A tyrosine on one of the target's helices meets this nanobody's CDR3 in two ways, hydrogen bonding to an arginine and packing against a phenylalanine. The target is a carboxymuconolactone decarboxylase-like domain-containing protein, and the site is mostly helical. All structures and binding effects here are predicted, not measured.

Target sequence: MSDIVKEFNDYRAKMNDKILADNNKIVKRIFNLDTNAFQAGALDKKTKELLGLVASTVLRCDDCVKYHLEASYNEGITKEEISEALGIATLVGGTIVIPHLRRAHEYWDAIEHHNSQG

Starting nanobody: QVKLEESGGGSVQAGGSLRLSCAASGHTDSSYAMGWFRQVPGKEREGVARIASSSGATWYADSVRDRFTISQDNAKNTVYLQMNSLKLEDTAIYYCTLVGRISGPYGVFRRVWGQGTQVTVSS

Predicted starting complex, target first:
């Protein structure tokens, strides 16, 4: 099976259950803060997901980038908009970001395939 | 548990119209995407149309663009697919789907499928 979007989400579901079952209060609070931060407010959800995408790319967290790419896709963000956001992150982070940019584009293509062919 | 109730399928002659409905229940996230895939037996499912609940942004497969329109009634958590100018190749089982984050921190994207509705276009 080559559906890397399904594989990543299955992995996250399994491992989120495991780390939350540990009952670590700091971990639980961080997860709750994440949920609250990404609710629509003065900035809409689309804008917040692009902010998360750019920040994650500069930090070179591939799993964070994958998450925000899928969240962005589900908010209706286009490939053109994603490409511009990733460009800003690459400028800010410098050439060290380029390997993560390649993986981001790969995952975006996988998201489009996952959602157009089931 | 999110559940999807589909309606509106049936038979129609080429050139005709049908409207599919899909209502979601048991859903607590205010942000999700809903839409339809279709499947001809023996072939893979293909995406047809999708709408993001929060932004209202839509997407359409090239094969249905300008003929199908997806819309939503967020008060009822219901989406509609208006299918106009139907062609023989539109014959398929149409599956409503919802993608949303599971409730809880740092959500995981989960896709839910409806039971499927047969659409048959005849000449």
């Amino acid at each position: 099976m080559s559906d890397i979007v399904k594989e990543f989400n299955d992995y996250r579901a399994k491992m989120n259950d495991k780390i939350l079952a540990d009952n670590n209060k700091i971990v639980k609070r961080i997860f709750n803060l994440d949920t609250n931060a990404f609710q629509a407010g003065a900035l809409d959800k689309k804008t917040k997901e692009l902010l998360g995408l750019v920040a994650s790319t500069v930090l070179r967290c591939d799993d964070c980038v994958k998450y925000h790419l899928e969240a962005s896709y589900n908010e209706g963000i286009t490939k053109e908009e994603i490409s511009e956001a990733l460009g800003i992150a690459t400028l800010v982070g410098g050439t060290i970001v380029i390997p993560h940019l390649r993986r981001a584009h790969e995952y975006w293509d996988a998201i489009e395939h996952h959602n157009s062919q089931g | 548990q999110v559940k999807l109730e589909e309606s509106g399928g049936g038979s129609v002659q080429a050139g005709g119209s049908l409207r599919l409905s899909c209502a979601a229940s048991g859903h607590t996230d205010s942000s999700y995407a809903m839409g339809w895939f279709r499947q001809v037996p023996g072939k893979e499912r293909e995406g047809v149309a999708r709408i993001a609940s929060s932004s209202g942004a839509t997407w359409y497969a090239d094969s249905v663009r300008d003929r199908f329109t997806i819309s939503q009634d967020n008060a009822k958590n219901t989406v509609y697919l208006q299918m106009n100018s139907l062609k023989l190749e539109d014959t398929a089982i149409y599956y409503c789907t919802l993608v949303g984050r599971i409730s809880g921190p740092y959500g995981v994207f989960r896709r839910v499928w409806g039971q499927g509705t047969q659409v048959t276009v005849s000449s």

Numbering is sequential along each chain, rather than by an antibody scheme, making that tyrosine Tyr67. Every substitution is in the binder, and each mutant is built on and compared with the current lead, initially the starting nanobody.

## Mutant 1: Phe109→Val

Phe109 in CDR3 lies against the target's Tyr67, Glu70 and Ala71. The predicted effect of Phe109→Val is a reduction in binding. No reliable pose emerges, though valine may simply be too small to cover this patch.

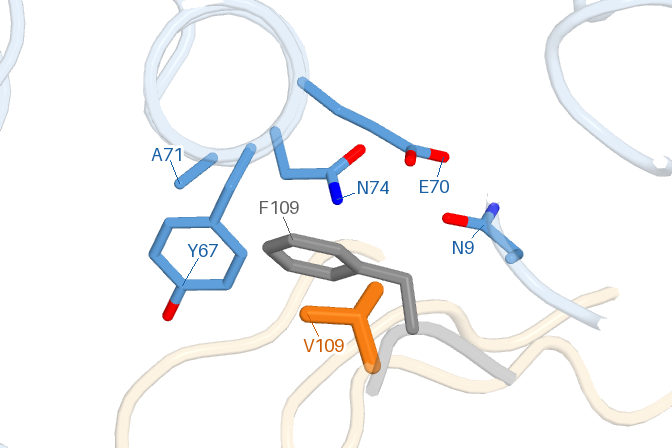
Phe109→Val, with the old side chain gray, the new one orange, and target residues including Tyr67, Glu70 and Ala71 blue. These views use one predicted model apiece and draw its polar contacts as dashes; the description keeps to bonds found in a majority of the models.

## Mutant 2: Phe109→Tyr

Phe109→Tyr adds a hydroxyl to the ring covering that same patch. Its computed effect is detrimental. The pose is again uncertain, so I can only suggest that the hydroxyl lacks room or a partner.

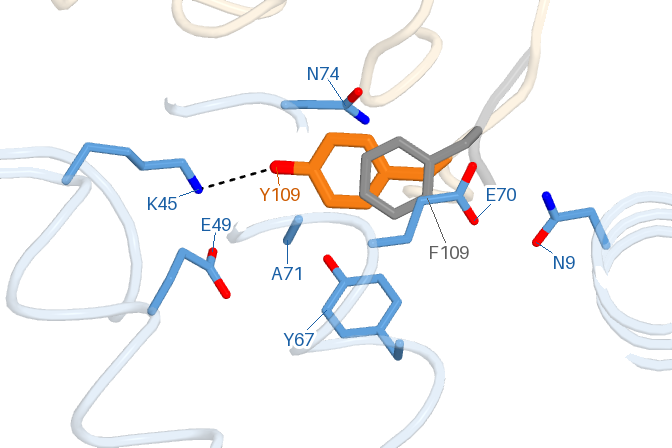
Phe109→Tyr, with target residues including Glu49, Tyr67 and Ala71.

## Mutant 3: Gly107→Ser

Gly107 in CDR3 hydrogen bonds through its backbone to the target's Arg12. After Gly107→Ser, the binder is predicted to hold on about as tightly as the current lead, which stays. Serine keeps that bond, adds one to target Asp34 and touches Tyr67. Perhaps these gains only repay the cost of stripping water from the polar groups.

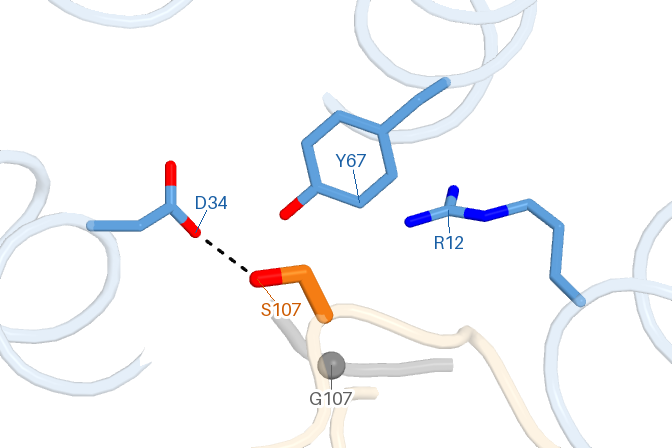
Gly107→Ser beside target Arg12, Asp34 and Tyr67.

## Mutant 4: Pro105→Ser

Pro105 in CDR3 rests on the target's Phe31. Following Pro105→Ser, the modelled complex is more stable, and this becomes the current lead. Serine only grazes target Asn16, and the binder's Phe37 loses contact with target Gln117. The contacts don't explain the gain, though removing proline might let the loop relax.

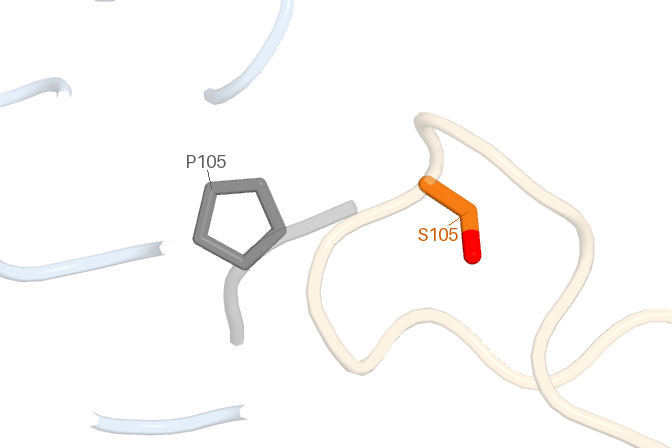
Pro105→Ser, with the old binder laid onto the new pose.

## Mutant 5: Ser54→Tyr/Tyr106→Pro

Ser54 in CDR2 just brushes the target's Glu75. Tyr106 in CDR3 packs against target Leu20 and Phe31, with a backbone hydrogen bond to Asn16. If I had to sum up the prediction for this pair in a word, it'd be better. Both substitutions are carried forward.

Tyr54 reaches target Ala40, Asp44 and Lys45. Pro106 retains the Asn16 bond and Phe31 contact, while the binder's Ser105 now bonds to Asn16 too. Extra packing or a stiffer loop could be responsible, but this mutant can't separate them.

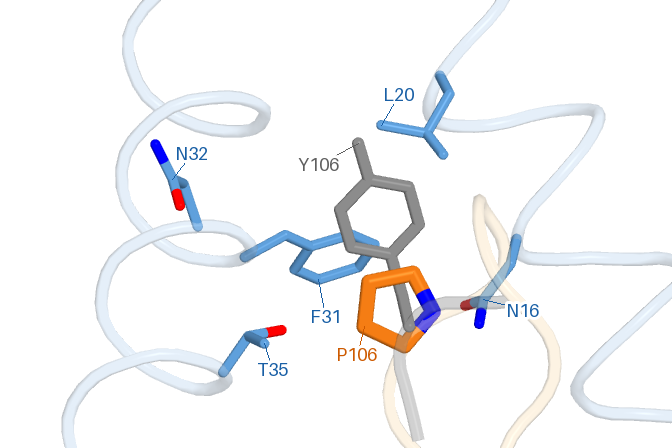
Tyr106→Pro, with target residues including Asn16, Leu20 and Phe31.

## Mutant 6: Gly107→Arg

Gly107 still offers only its backbone bond to target Arg12. Change it to arginine, and the predicted hold is tighter, giving a new current lead.

Arg107 keeps that bond and lies along the target's Arg12, Asp34 and Tyr67, forming a salt bridge with Asp34 and a hydrogen bond to His68. Its likely advantage over the earlier serine is a long stem for packing, tipped with a charge that complements the aspartate.

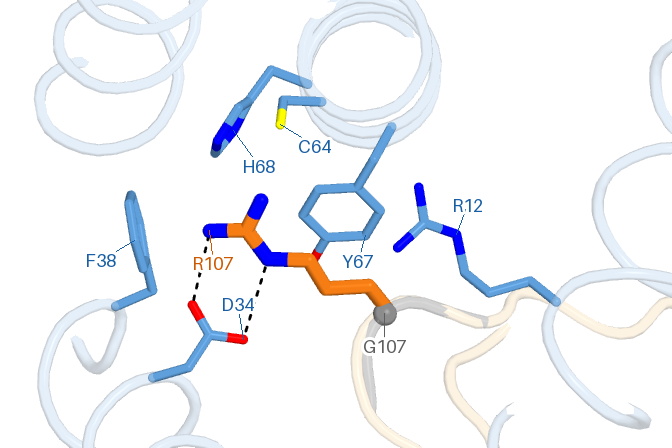
Gly107→Arg among target residues including Arg12, Asp34, Tyr67 and His68.

## Mutant 7: Arg107→Pro

Arg107→Pro exchanges the side chain bridging target Asp34 and His68 for a rigid ring. Judged against the current lead, the computed effect is a large reduction in binding. There is no trustworthy pose, but proline lacks both the charge and a backbone NH, and may distort the loop.

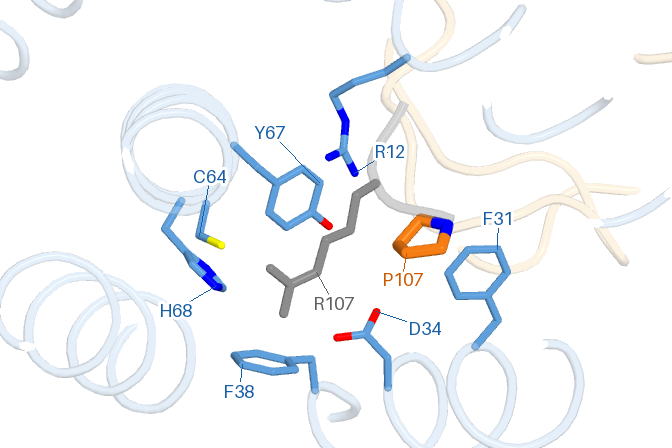
Arg107→Pro, with target residues including Arg12, Asp34 and His68.

## Mutant 8: Val108→Arg

Val108 in CDR3 nestles against the target's Asn9, Arg12 and Ala13. The predicted effect of Val108→Arg is strongly detrimental. Arginine finds a salt bridge with target Asp17 but keeps only Ala13 of the original contacts. Elsewhere, the binder's Ser31 loses its hydrogen bond to target Glu75, and Arg101 its salt bridge to target Glu49. The new charge pair apparently can't compensate for a disturbed fit.

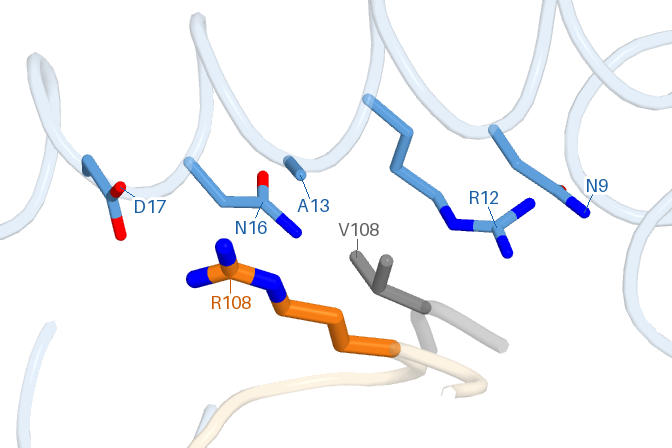
Val108→Arg, with target residues including Asn9, Ala13 and Asp17.

## Mutant 9: Arg107→Met

Arg107→Met puts a long, uncharged side chain where arginine engages target Asp34 and His68. The binder is expected to hold on more loosely than the current lead. Methionine preserves the backbone bond and touches target Phe31, Asp34 and Tyr67, but the salt bridge and His68 bond disappear. Packing alone seems an incomplete replacement.

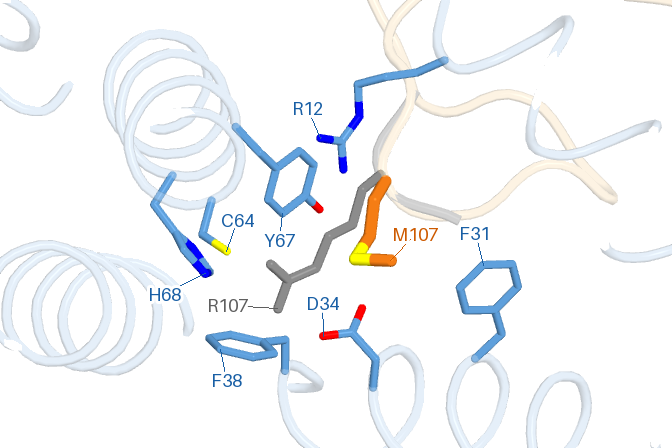
Arg107→Met, with target residues including Phe31, Asp34 and Tyr67.

## Mutant 10: Val108→Leu

Val108→Leu adds one carbon to the side chain facing target Asn9, Arg12 and Ala13. The modelled complex is much less stable. Leucine loses the Asn9 contact, and two neighboring interactions of the current lead go too: Phe109's backbone bond to target Asn9 and Arg110's salt bridge with target Asp10. The longer side chain probably pushes CDR3 away from this helix.

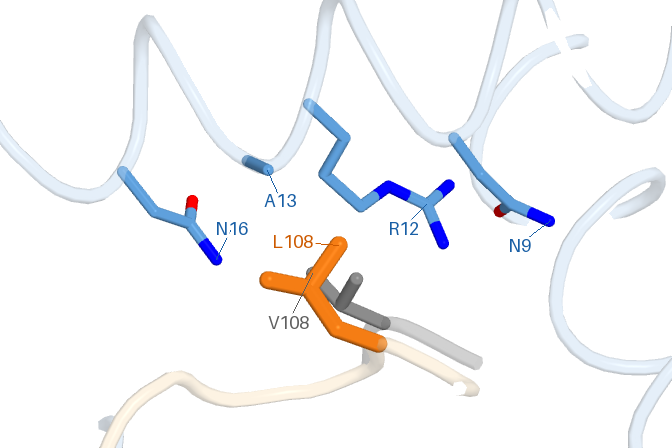
Val108→Leu beside target Asn9, Arg12, Ala13 and Asn16.

## Mutant 11: Arg101→Pro/Phe109→Leu

In CDR3, Arg101 pairs with target Glu49 and hydrogen bonds to Tyr67, while Phe109 covers target Tyr67, Glu70 and Ala71. In a word, the prediction is worse, and by a wide margin. Pro101 makes no lasting contact, whereas Leu109 keeps phenylalanine's partners. The binder's Tyr32 picks up bonds to Glu49 and Tyr67, evidently without rescuing things. Either substitution could be at fault.

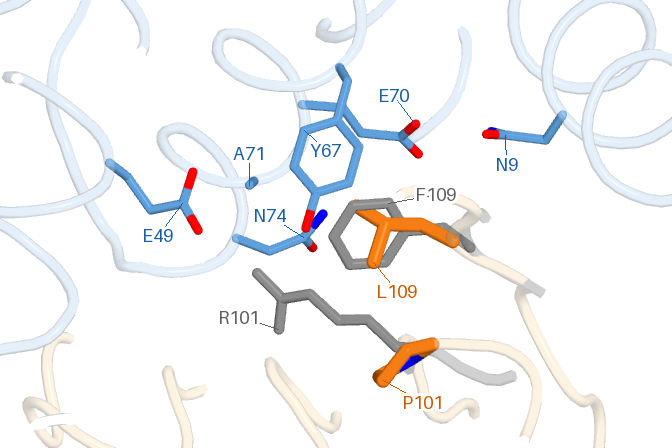
Arg101→Pro/Phe109→Leu, with target residues including Glu49, Tyr67 and Ala71.

## Mutant 12: Tyr54→Asp

Tyr54 leans on the target's Ala40, Asp44 and Lys45. Change it to aspartate, and the computed hold is neither tighter nor looser, so tyrosine stays. Asp54 touches Lys45 but sits near the like-charged target Glu75. That tolerance suggests the ring contributes little, and hints that Pro106 mattered more in mutant 5.

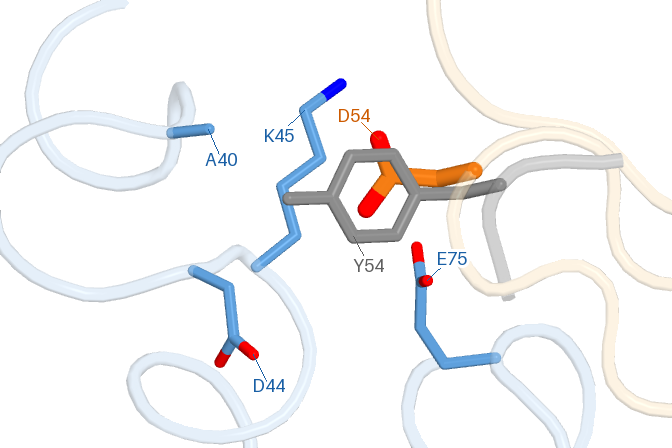
Tyr54→Asp beside target Ala40, Asp44, Lys45 and Glu75.

## Mutant 13: Ala52→Gly/Val108→Phe

Ala52 in CDR2 touches target Glu75, and Val108 sits on target Asn9, Arg12 and Ala13. The pair's predicted effect is a large reduction in binding. Gly52 merely skims target Asn74. Phe108 retains valine's partners, but the binder's Arg110 again loses target Asp10. Crowding at 108 would fit the leucine result, although the missing methyl at 52 may contribute.

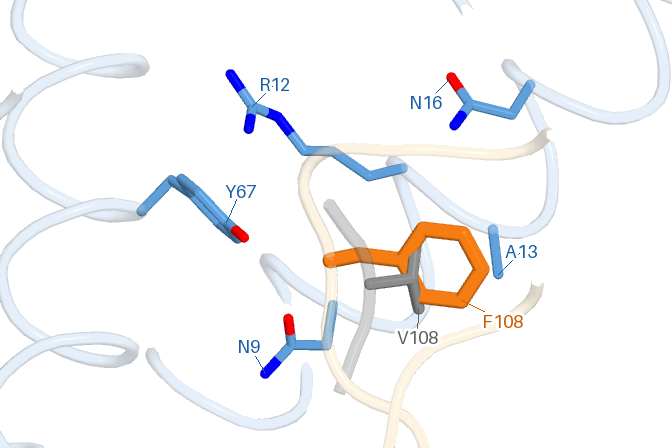
Val108→Phe, with target residues including Asn9, Arg12 and Ala13.

## Mutant 14: Phe109→Leu

Phe109→Leu now comes alone, replacing the ring over target Tyr67, Glu70 and Ala71. Its modelled effect is severely detrimental. Leucine reaches the same residues, yet the binder's Ser31, Arg101 and Ser105 lose their polar links to target Glu75, Glu49 and Asn16, respectively. The flat ring may set how the whole nanobody sits, and losing it could suffice to explain mutant 11.

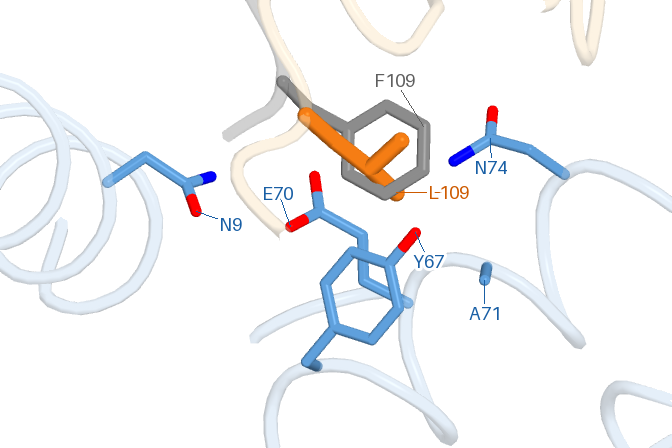
Phe109→Leu, with target residues including Tyr67, Glu70 and Ala71.

## Mutant 15: Ser31→Thr

Ser31 in CDR1 touches target Lys45 and hydrogen bonds to Glu75. After Ser31→Thr, the binder is predicted to grip more loosely than the current lead. Threonine has no persistent contact, and the binder's Arg101 loses its salt bridge. The added methyl may prevent the close approach that serine makes.

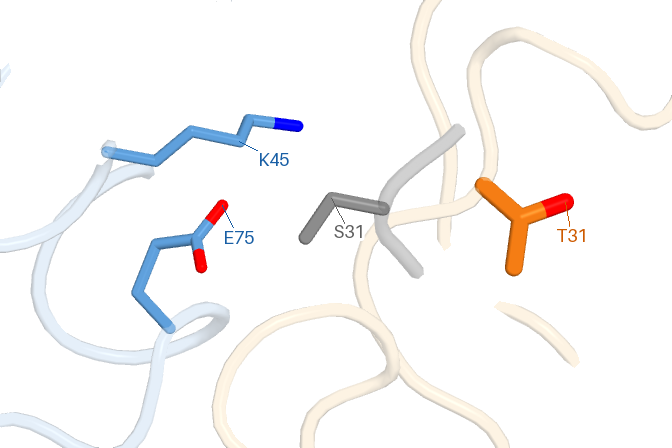
Ser31→Thr beside target Lys45 and Glu75.

## Mutant 16: Ala33→Gly

Ala33 in CDR1 scarcely reaches target Asn74. Following Ala33→Gly, the computed complex is less stable. Glycine makes no consistent contact, and the links from Ser31 to target Glu75 and from Arg101 to target Glu49 both vanish. I suspect alanine supports the loop's shape, which flexible glycine does less well.

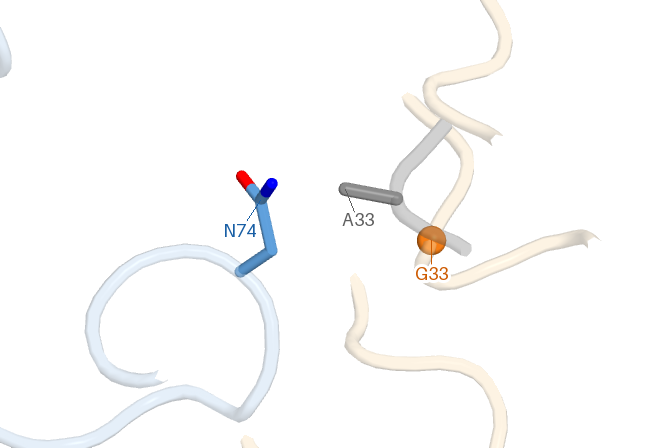
Ala33→Gly beside target Asn74.

## Mutant 17: Arg107→Ile

Arg107→Ile places a branched hydrocarbon where arginine contacts target Arg12, Asp34, Tyr67 and His68. My short summary of the prediction is much worse. Isoleucine keeps the backbone bond and some packing but loses the salt bridge and His68 bond. Unlike methionine, it also costs the binder polar links at Ser31, Arg101 and Ser105, so branching near the backbone may carry an extra penalty.

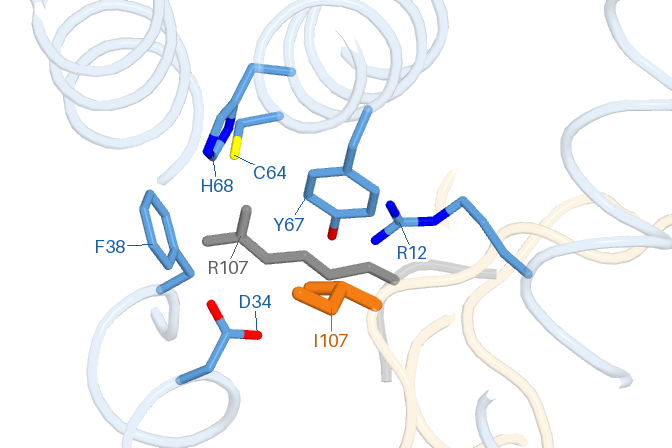
Arg107→Ile, with target residues including Asp34, Tyr67 and His68.

## What this target wants

The best design overall is mutant 6, carrying Ser54→Tyr/Pro105→Ser/Tyr106→Pro/Gly107→Arg, and it is predicted to bind far better than the starting nanobody.

Final sequence: QVKLEESGGGSVQAGGSLRLSCAASGHTDSSYAMGWFRQVPGKEREGVARIASYSGATWYADSVRDRFTISQDNAKNTVYLQMNSLKLEDTAIYYCTLVGRISGSPRVFRRVWGQGTQVTVSS

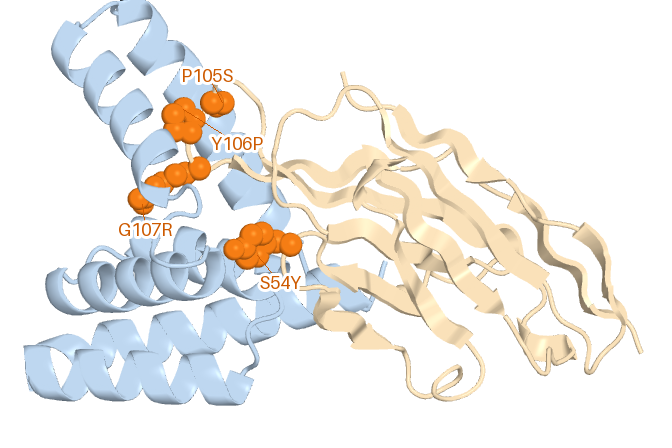
The whole final complex, with the target pale blue, the binder pale orange and side chains that differ from the start as orange spheres.

The predictions favor a closely fitted CDR3. At binder position 107 they prefer arginine, whose reach and charge suit target Asp34 and His68. At 108 they prefer compact valine against target Asn9, Arg12 and Ala13, and at 109 phenylalanine over target Tyr67, Glu70 and Ala71. Ser105 and Pro106 lead into this stretch along target Asn16, although proline's contribution is never isolated.

Around that core, the models favor keeping the binder's small Ser31 and Ala33, along with Arg101's salt bridge to target Glu49, which disappears in many of the poorer mutants. Position 54 looks more forgiving, accepting tyrosine or aspartate.

They disfavor proline or hydrophobic replacements for Arg107, extra bulk at 108, and an aliphatic side chain or added hydroxyl at 109. Even a conservative substitution can keep its local partners while breaking distant polar contacts, so judge each one across the whole predicted interface.